Q: The target is a putative pterin-4-alpha-carbinolamine dehydratase from Chloroflexota. Everything said here about structure or binding is a computed prediction, with no laboratory measurement behind it.
Target sequence: MPDRLTDEQIAEGLARIPQWARVGDQLVRDFQFADFVAALGFIVEVGALAERANHHPEIVNTYGHVRLSLSTHDAGGITVLDLRLAEAISARVPWLRTPSG
Starting binder, a 93-residue minibinder and the first parent: SKYYSYKQIKLINELAKEVFEKYIKEDEDGEELEEELQEFVENFFSLVTIVYKDKNSDKDGMKYLQLQYGNKLSKKELEELFDYMKEKVKELQ
Take Tyr64Leu first. Tyr64 is on the binder's third helix, where its side chain hydrogen-bonds to the backbone of the target's Gln19 and its ring lies against Gln19 and Ala21. Should I prioritize Tyr64Leu when choosing which binders to make?

A: No, deprioritize it; predicted binding falls, and the parent stays as it is. The model gives no reliable position for the new leucine. Leucine is still greasy but has no hydroxyl, so it cannot make the tyrosine's side-chain hydrogen bond to Gln19, which may be the cost.

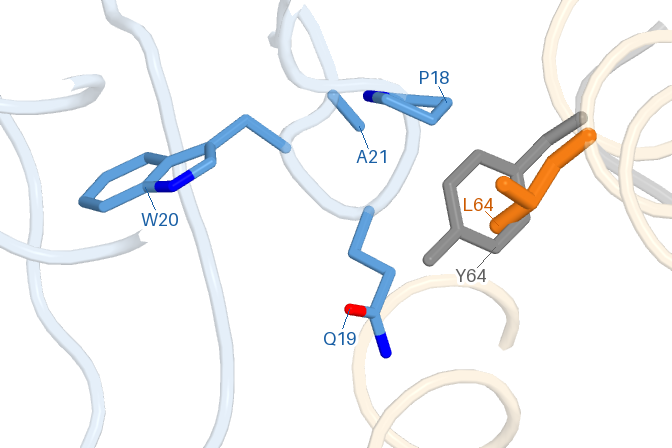
Close-up of Tyr64Leu laid onto the parent's pose, with the old side chain in gray, the new one in orange and the target's Pro18, Gln19, Trp20 and Ala21 in blue. Throughout, dashed lines are the polar contacts of just the one model drawn; the text follows the consensus of the predictions, so the two can differ.

Q: Next is Tyr6Asn, on the binder's first helix. Tyr6 sits against Tyr63, in a loop of the target. Is the Tyr6Asn mutant worth pursuing for binding?

A: No, it is predicted to bind worse, so Tyr6 stays. Where the asparagine would sit is uncertain. The likely loss is the contact between two aromatic side chains, since asparagine is small and polar and offers little surface to Tyr63.

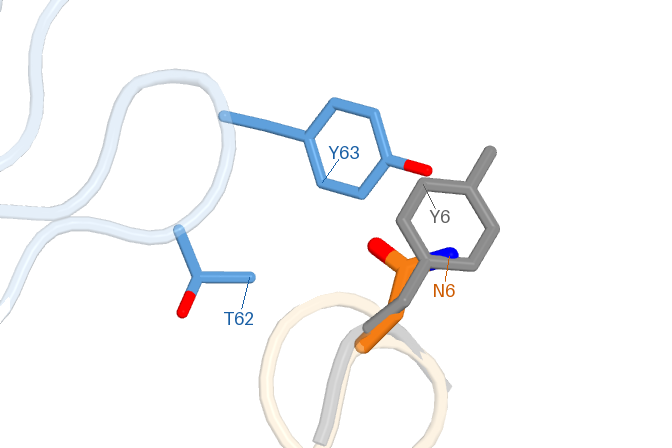
Close-up of Tyr6Asn with the target's Thr62 and Tyr63.

Q: Now Glu42Pro, in the middle of the binder's second helix. Glu42 forms a salt bridge with the target's Arg97, hydrogen-bonds through its side chain to the backbone of Gln32, and rests against Asp30, Phe31 and Gln32. Is binding to the target worse or better with Glu42Pro?

A: Much worse, by prediction, and the parent is kept. The model can't place the proline with confidence. Proline has no charge to pair with Arg97, and it also tends to disrupt a helix, so this substitution probably does harm in two ways at once and can't separate them.

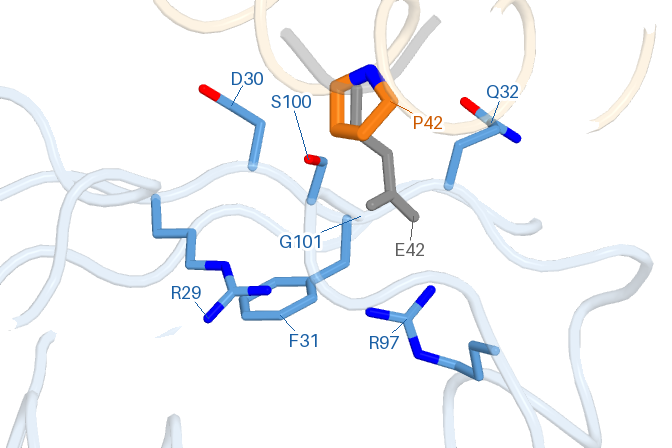
Close-up of Glu42Pro with the target's Arg29, Asp30, Phe31, Gln32, Arg97, Ser100 and Gly101.

Q: Glu42Gln is a gentler change at the same place. Glutamine has nearly the shape of glutamate and can still hydrogen-bond, but it is neutral. The old contacts are the same: Arg97, the Gln32 backbone, and the surfaces of Asp30, Phe31 and Gln32. Should I prioritize Glu42Gln when choosing which binders to make?

A: No, deprioritize it; binding is predicted to fall sharply, and Glu42 remains. The glutamine's own contacts can't be read with any confidence. Because size and polarity hardly change, the missing negative charge opposite Arg97 is the most likely reason.

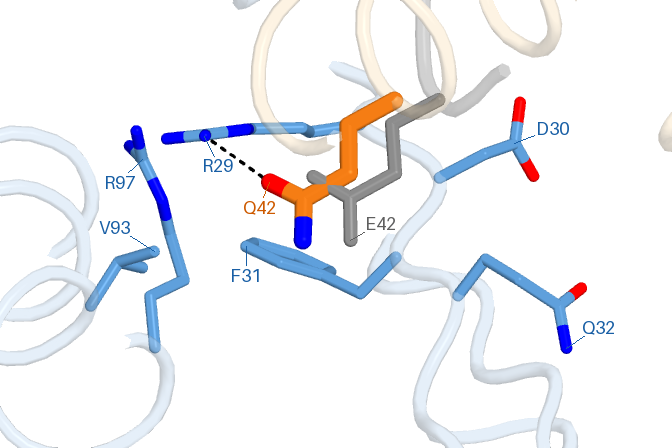
Close-up of Glu42Gln with the target's Arg29, Asp30, Phe31, Gln32, Val93 and Arg97.

Q: What about a greasy side chain there? Glu42Met replaces the residue that bridges to Arg97 and bonds to the Gln32 backbone with one of similar length, but uncharged and nonpolar. Is the Glu42Met mutant worth pursuing for binding?

A: No, it is expected to bind far worse, and the parent doesn't change. The methionine has no dependable modelled position. It can cover surface, but it can't form a salt bridge with Arg97, which again points to charge as the thing missing.

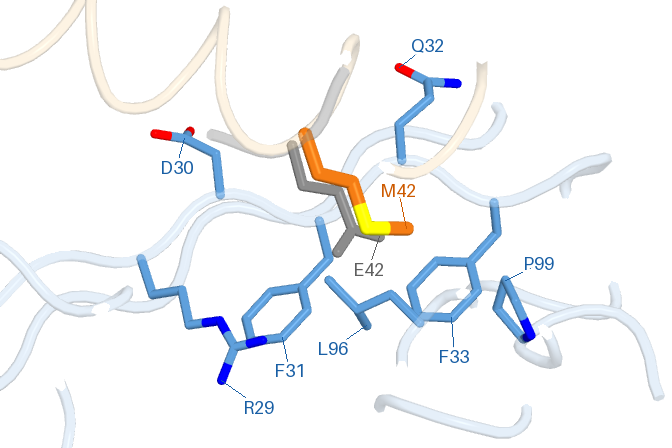
Close-up of Glu42Met with the target's Arg29, Asp30, Phe31, Gln32, Phe33, Leu96 and Pro99.

Q: Phe45Ala is one helical turn further along the second helix. Phe45 lies against the target's Asp30 and His65, both on strands. Is binding to the target worse or better with Phe45Ala?

A: Worse, and by a large predicted margin; Phe45 stays in the parent. No firm contacts can be assigned to the alanine. It keeps only a stub of the side chain, so the aromatic surface facing His65 and Asp30 is probably what is missed.

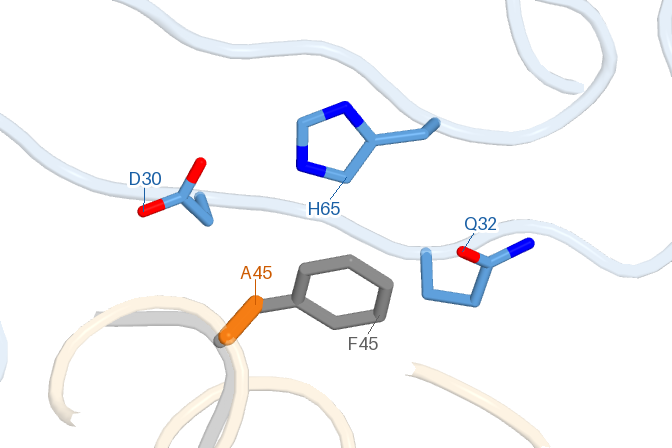
Close-up of Phe45Ala laid onto the parent's pose, with the target's Asp30, Gln32 and His65.

Q: Leu67Ile moves to the third helix, where Leu67 touches the target's Pro18, in a loop. The two side chains have the same atoms, branched differently. Should I prioritize Leu67Ile when choosing which binders to make?

A: No, deprioritize it; predicted binding drops, and the leucine is retained. The model is unsure where the isoleucine goes. Size and greasiness are matched, so the known contacts don't really explain the drop.

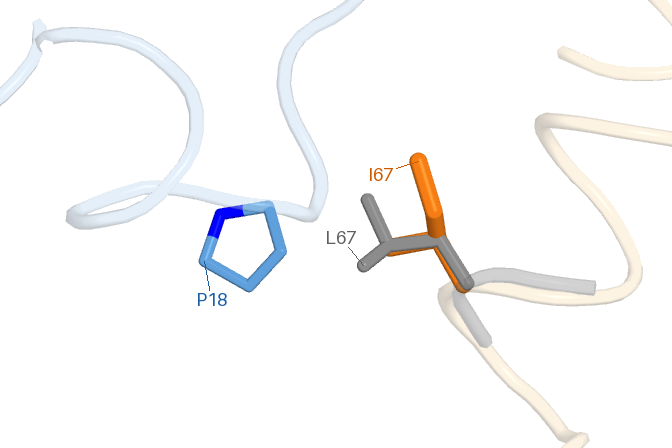
Close-up of Leu67Ile with the target's Pro18.

Q: Back to position 45 with Phe45Glu, which puts a negative charge where the phenylalanine meets Asp30 and His65. Is the Phe45Glu mutant worth pursuing for binding?

A: No, the prediction is much worse binding, and the parent keeps Phe45. The glutamate's placement can't be trusted. The ring is gone, and a negative charge close to the target's own negative Asp30 would probably be unwelcome.

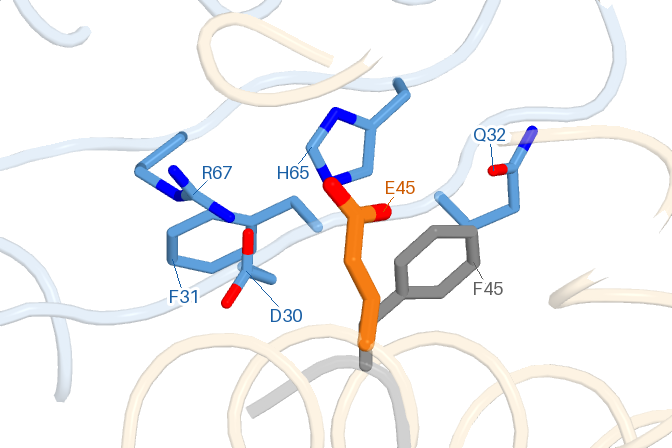
Close-up of Phe45Glu laid onto the parent's pose, with the target's Asp30, Phe31, Gln32, His65 and Arg67.

Q: Glu42Ala trims the residue that pairs with Arg97 and bonds to the Gln32 backbone down to a single methyl group. Unlike proline, alanine is comfortable in a helix. Is binding to the target worse or better with Glu42Ala?

A: Far worse, according to the model, so Glu42 is kept. There is no clear picture of what the alanine touches. Since alanine suits a helix, a bent backbone is not needed to explain the loss; removing the charged group is probably enough.

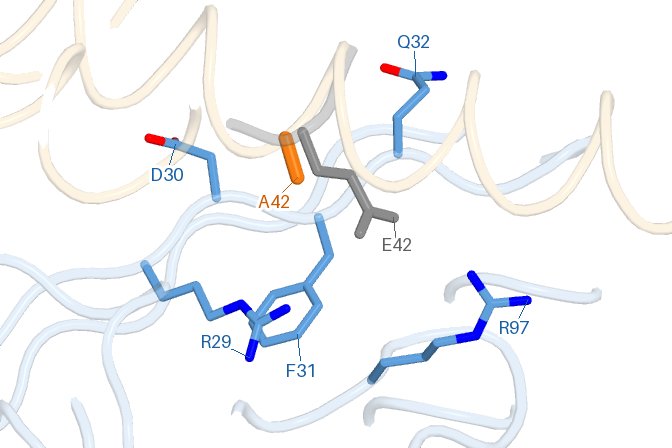
Close-up of Glu42Ala with the target's Arg29, Asp30, Phe31, Gln32 and Arg97.

Q: Phe45Ser offers a small side chain with a hydroxyl in place of the ring that lies against Asp30 and His65. Should I prioritize Phe45Ser when choosing which binders to make?

A: No, deprioritize it; binding is predicted to fall a long way, and the parent stands. The serine can't be positioned with confidence. Its hydroxyl evidently doesn't make up for the lost bulk, which probably matters more here than one more polar group.

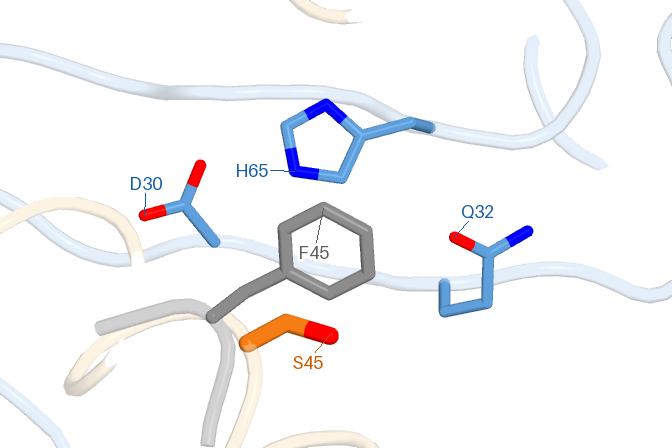
Close-up of Phe45Ser with the target's Asp30, Gln32 and His65.

Q: Tyr4Glu is in the loop before the binder's first helix. Tyr4 lies against His65 and hydrogen-bonds to Arg67. A glutamate could, on paper, attract that arginine. Is the Tyr4Glu mutant worth pursuing for binding?

A: No, it is modelled as binding far worse, and Tyr4 remains. Nothing definite can be said about where the glutamate points. Any attraction to Arg67 doesn't rescue the design, so the lost aromatic contact with His65 may weigh more.

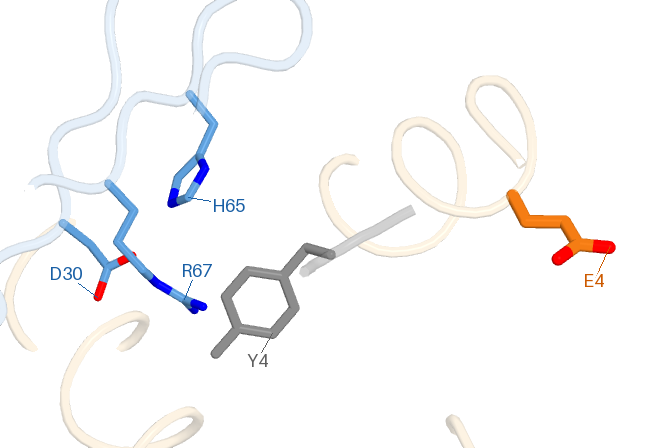
Close-up of Tyr4Glu laid onto the parent's pose, with the target's Asp30, His65 and Arg67.

Q: Ile50Asn is further down the second helix. Ile50 sits against Ala21, on a target strand, and asparagine would make that spot polar. Is binding to the target worse or better with Ile50Asn?

A: Much worse, by prediction, and the parent is unchanged. The asparagine has no well-supported position. Ala21 is small and nonpolar, so a greasy partner probably suits it better than a polar one.

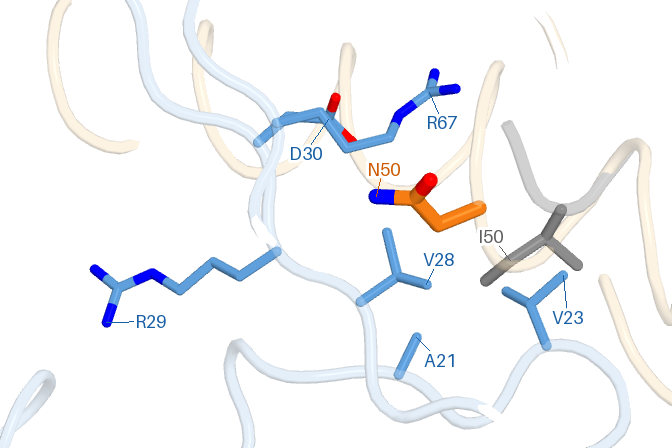
Close-up of Ile50Asn laid onto the parent's pose, with the target's Ala21, Val23, Val28, Arg29, Asp30 and Arg67.

Q: Ser46Thr, also on the second helix, adds one methyl group and keeps the hydroxyl. Ser46 hydrogen-bonds to the target's Asp30. Should I prioritize Ser46Thr when choosing which binders to make?

A: Yes, prioritize it; predicted binding rises by a large margin, and the mutant becomes the new parent. Thr46 hydrogen-bonds to both the side chain and the backbone of Asp30, and its own backbone bonds to Asp30 too. In the loop, Tyr3 takes over contacts with His65 and Arg67 that Tyr4 gives up. The fuller bonding to Asp30 is the likeliest reason, though the loop's shift may contribute.

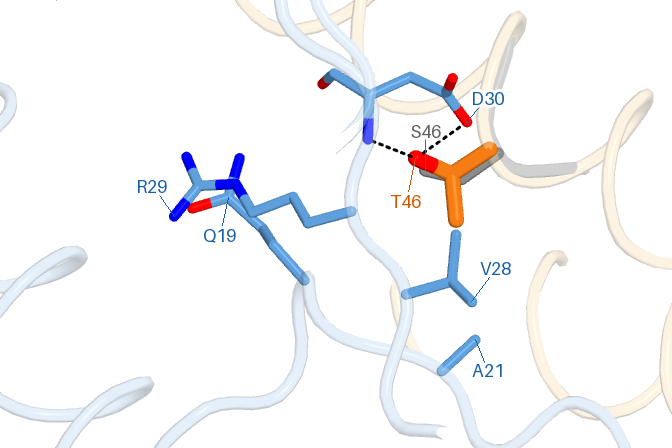
Close-up of Ser46Thr with the target's Gln19, Ala21, Val28, Arg29 and Asp30.

Q: With Thr46 in place, consider Glu42Asp. It keeps the negative charge but shortens the side chain by one carbon. Glu42 pairs with Arg97, bonds to the Gln32 backbone and rests against Asp30, Phe31 and Gln32. Is the Glu42Asp mutant worth pursuing for binding?

A: Yes, it is predicted to bind better, and it becomes the parent. Asp42 keeps the salt bridge with Arg97, the bond to the Gln32 backbone and the contact with Phe31, while giving up those with the surfaces of Asp30 and Gln32. Phe45 now reaches Gln32, and Tyr4 returns to His65 as Tyr3 leaves it. Keeping the charge fits the result; why the shorter acid does better is less clear.

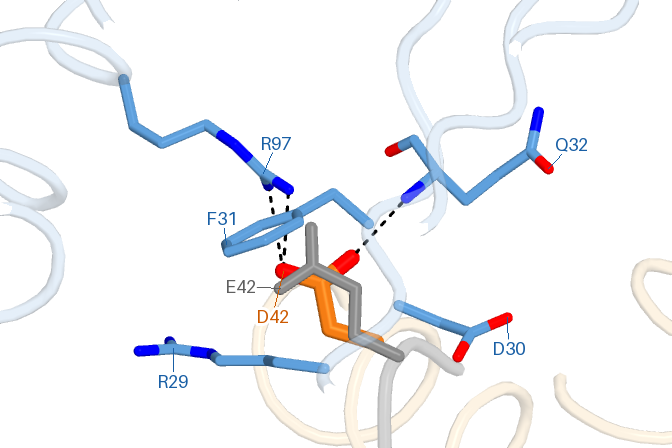
Close-up of Glu42Asp with the target's Arg29, Asp30, Phe31, Gln32 and Arg97.

Q: Leu67Tyr returns to the third-helix leucine that touches Pro18, this time with a large aromatic side chain carrying a hydroxyl. Is binding to the target worse or better with Leu67Tyr?

A: Worse, the model predicts, so Leu67 stays. The tyrosine still touches Pro18 and even adds a side-chain hydrogen bond to the backbone of Ala15. On contacts alone it looks like a gain, so they don't explain the result.

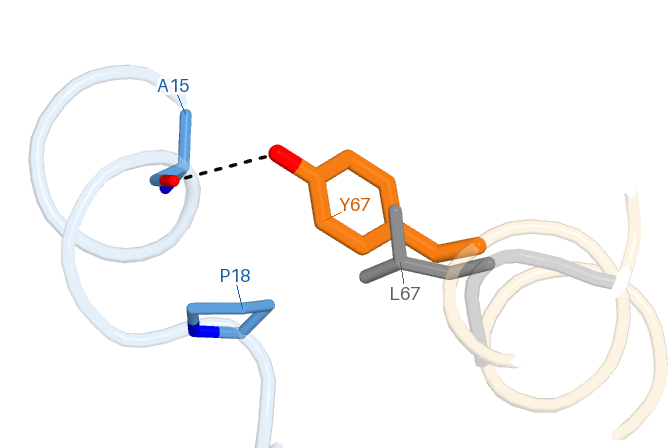
Close-up of Leu67Tyr with the target's Ala15 and Pro18.

Q: Phe45Leu keeps position 45 greasy but removes the aromatic ring. In the current parent, Phe45 touches Asp30, Gln32 and His65. Should I prioritize Phe45Leu when choosing which binders to make?

A: No, deprioritize it; binding is predicted to fall steeply, and the parent holds. Leu45 still meets Asp30 but loses Gln32 and His65. Elsewhere, Tyr3 gains contact with Arg67, Tyr4 loses a backbone hydrogen bond to Thr62, and Lys53 no longer sits near the like-charged Arg67. Leucine's smaller, non-aromatic side chain probably covers too little here.

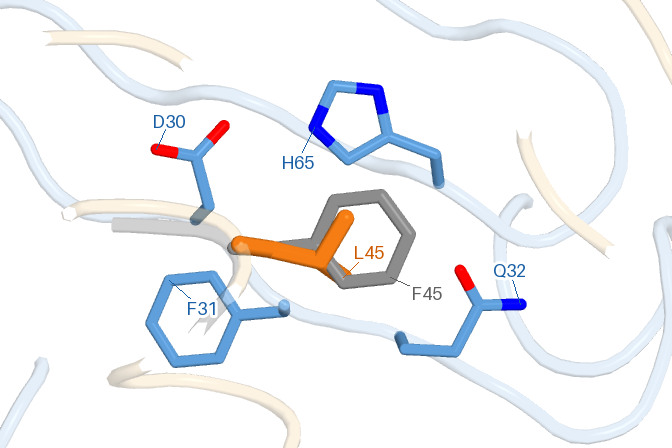
Close-up of Phe45Leu with the target's Asp30, Phe31, Gln32 and His65.

Q: Gln68Asn is on the third helix. Gln68 hydrogen-bonds through its side chain to the backbone of Pro18, and asparagine has the same amide group on a shorter stem. Is the Gln68Asn mutant worth pursuing for binding?

A: Yes, better binding is predicted, and this mutant becomes the parent. Asn68 keeps the bond to the Pro18 backbone and also lies against Pro18 and Gln19. In exchange, Leu67 loses its contact with Pro18 and Tyr4 its backbone bond to Thr62. The shorter amide probably fits more closely against the loop.

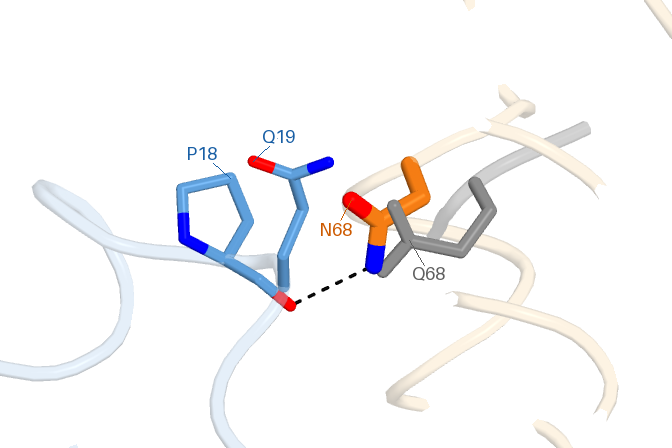
Close-up of Gln68Asn with the target's Pro18 and Gln19.

Q: Phe45Ser comes up again, now in a parent carrying Asp42, Thr46 and Asn68. Phe45 was last seen touching Asp30, Gln32 and His65. Is binding to the target worse or better with Phe45Ser in this setting?

A: Far worse, again by prediction, and Phe45 is kept. The serine still has no dependable placement. The changed surroundings don't make up for losing the ring, so the need for bulk here seems to hold in both settings.

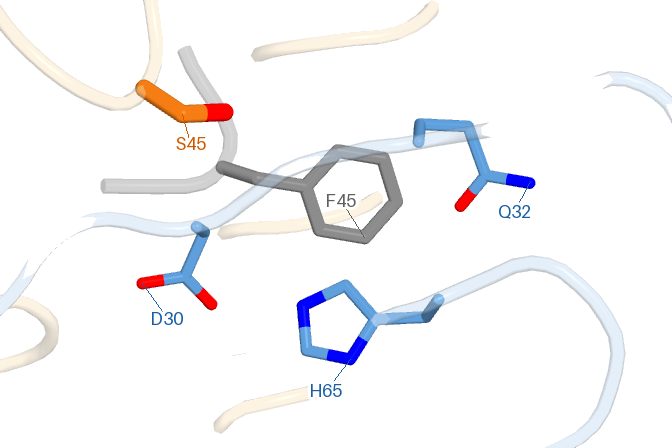
Close-up of Phe45Ser laid onto the parent's pose, with the target's Asp30, Gln32 and His65.

Q: Tyr64Ser keeps a hydroxyl at position 64 but drops the ring. Tyr64 bonds to the Gln19 backbone and lies against Gln19 and Ala21. Should I prioritize Tyr64Ser when choosing which binders to make?

A: No, deprioritize it; predicted binding falls heavily, and the parent keeps Tyr64. The serine's position is unresolved. A hydroxyl on so short a side chain probably can't replace the tyrosine's reach and surface.

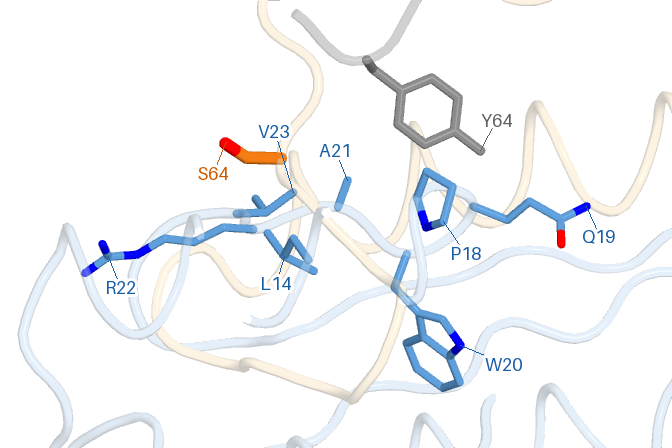
Close-up of Tyr64Ser laid onto the parent's pose, with the target's Leu14, Pro18, Gln19, Trp20, Ala21, Arg22 and Val23.

Q: Which design is best overall, then?

A: The parent that came out of Gln68Asn. It differs from the start by Glu42Asp/Ser46Thr/Gln68Asn, and its binding is predicted to be far better than the starting design's.
Final binder sequence: SKYYSYKQIKLINELAKEVFEKYIKEDEDGEELEEELQEFVDNFFTLVTIVYKDKNSDKDGMKYLQLNYGNKLSKKELEELFDYMKEKVKELQ

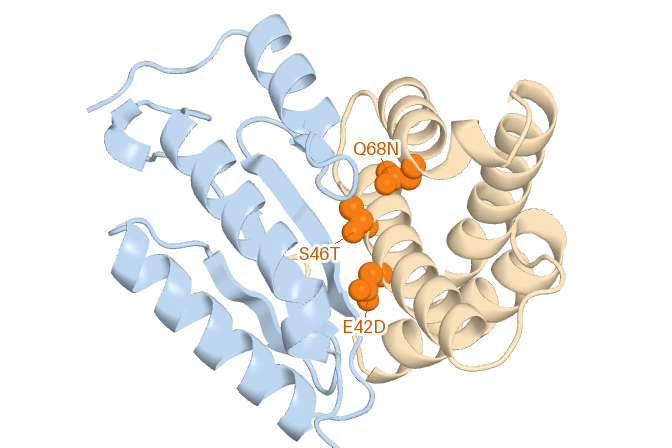
The whole final complex, with the target in pale blue, the binder in pale orange, and the side chains that differ from the start as orange spheres.

Q: What does this target want from a binder?

A: The predictions favor a second helix that carries most of the interface. Position 42 needs a negative charge to pair with the target's Arg97. Aspartate is the best version tried, though only alongside Thr46; glutamine, methionine, alanine and proline are all predicted to be much worse than glutamate. Position 45 needs phenylalanine, lying across Asp30, Gln32 and His65, since alanine, serine, glutamate and even leucine all fall far short. Position 46 favors threonine, whose hydroxyl bonds to the backbone of Asp30 in the final design. Position 50 should stay greasy against Ala21, as asparagine does badly there.

On the third helix, position 64 wants a whole tyrosine, both ring and hydroxyl: leucine lacks the hydroxyl, serine lacks the ring, and both lose. Position 68 wants a short amide, asparagine, against Pro18 and Gln19. Leucine is the safest choice at 67, although the contacts don't say why isoleucine and tyrosine do worse.

Near the start of the chain, keep the aromatics: Tyr4 by His65 and Tyr6 by Tyr63. Each rests on a single substitution, so those lessons are less certain.

What to avoid is neutralizing the acid that faces Arg97, shrinking the large aromatics, or putting polar groups where the target is greasy. And an added hydrogen bond is no guarantee of a gain, as Leu67Tyr shows.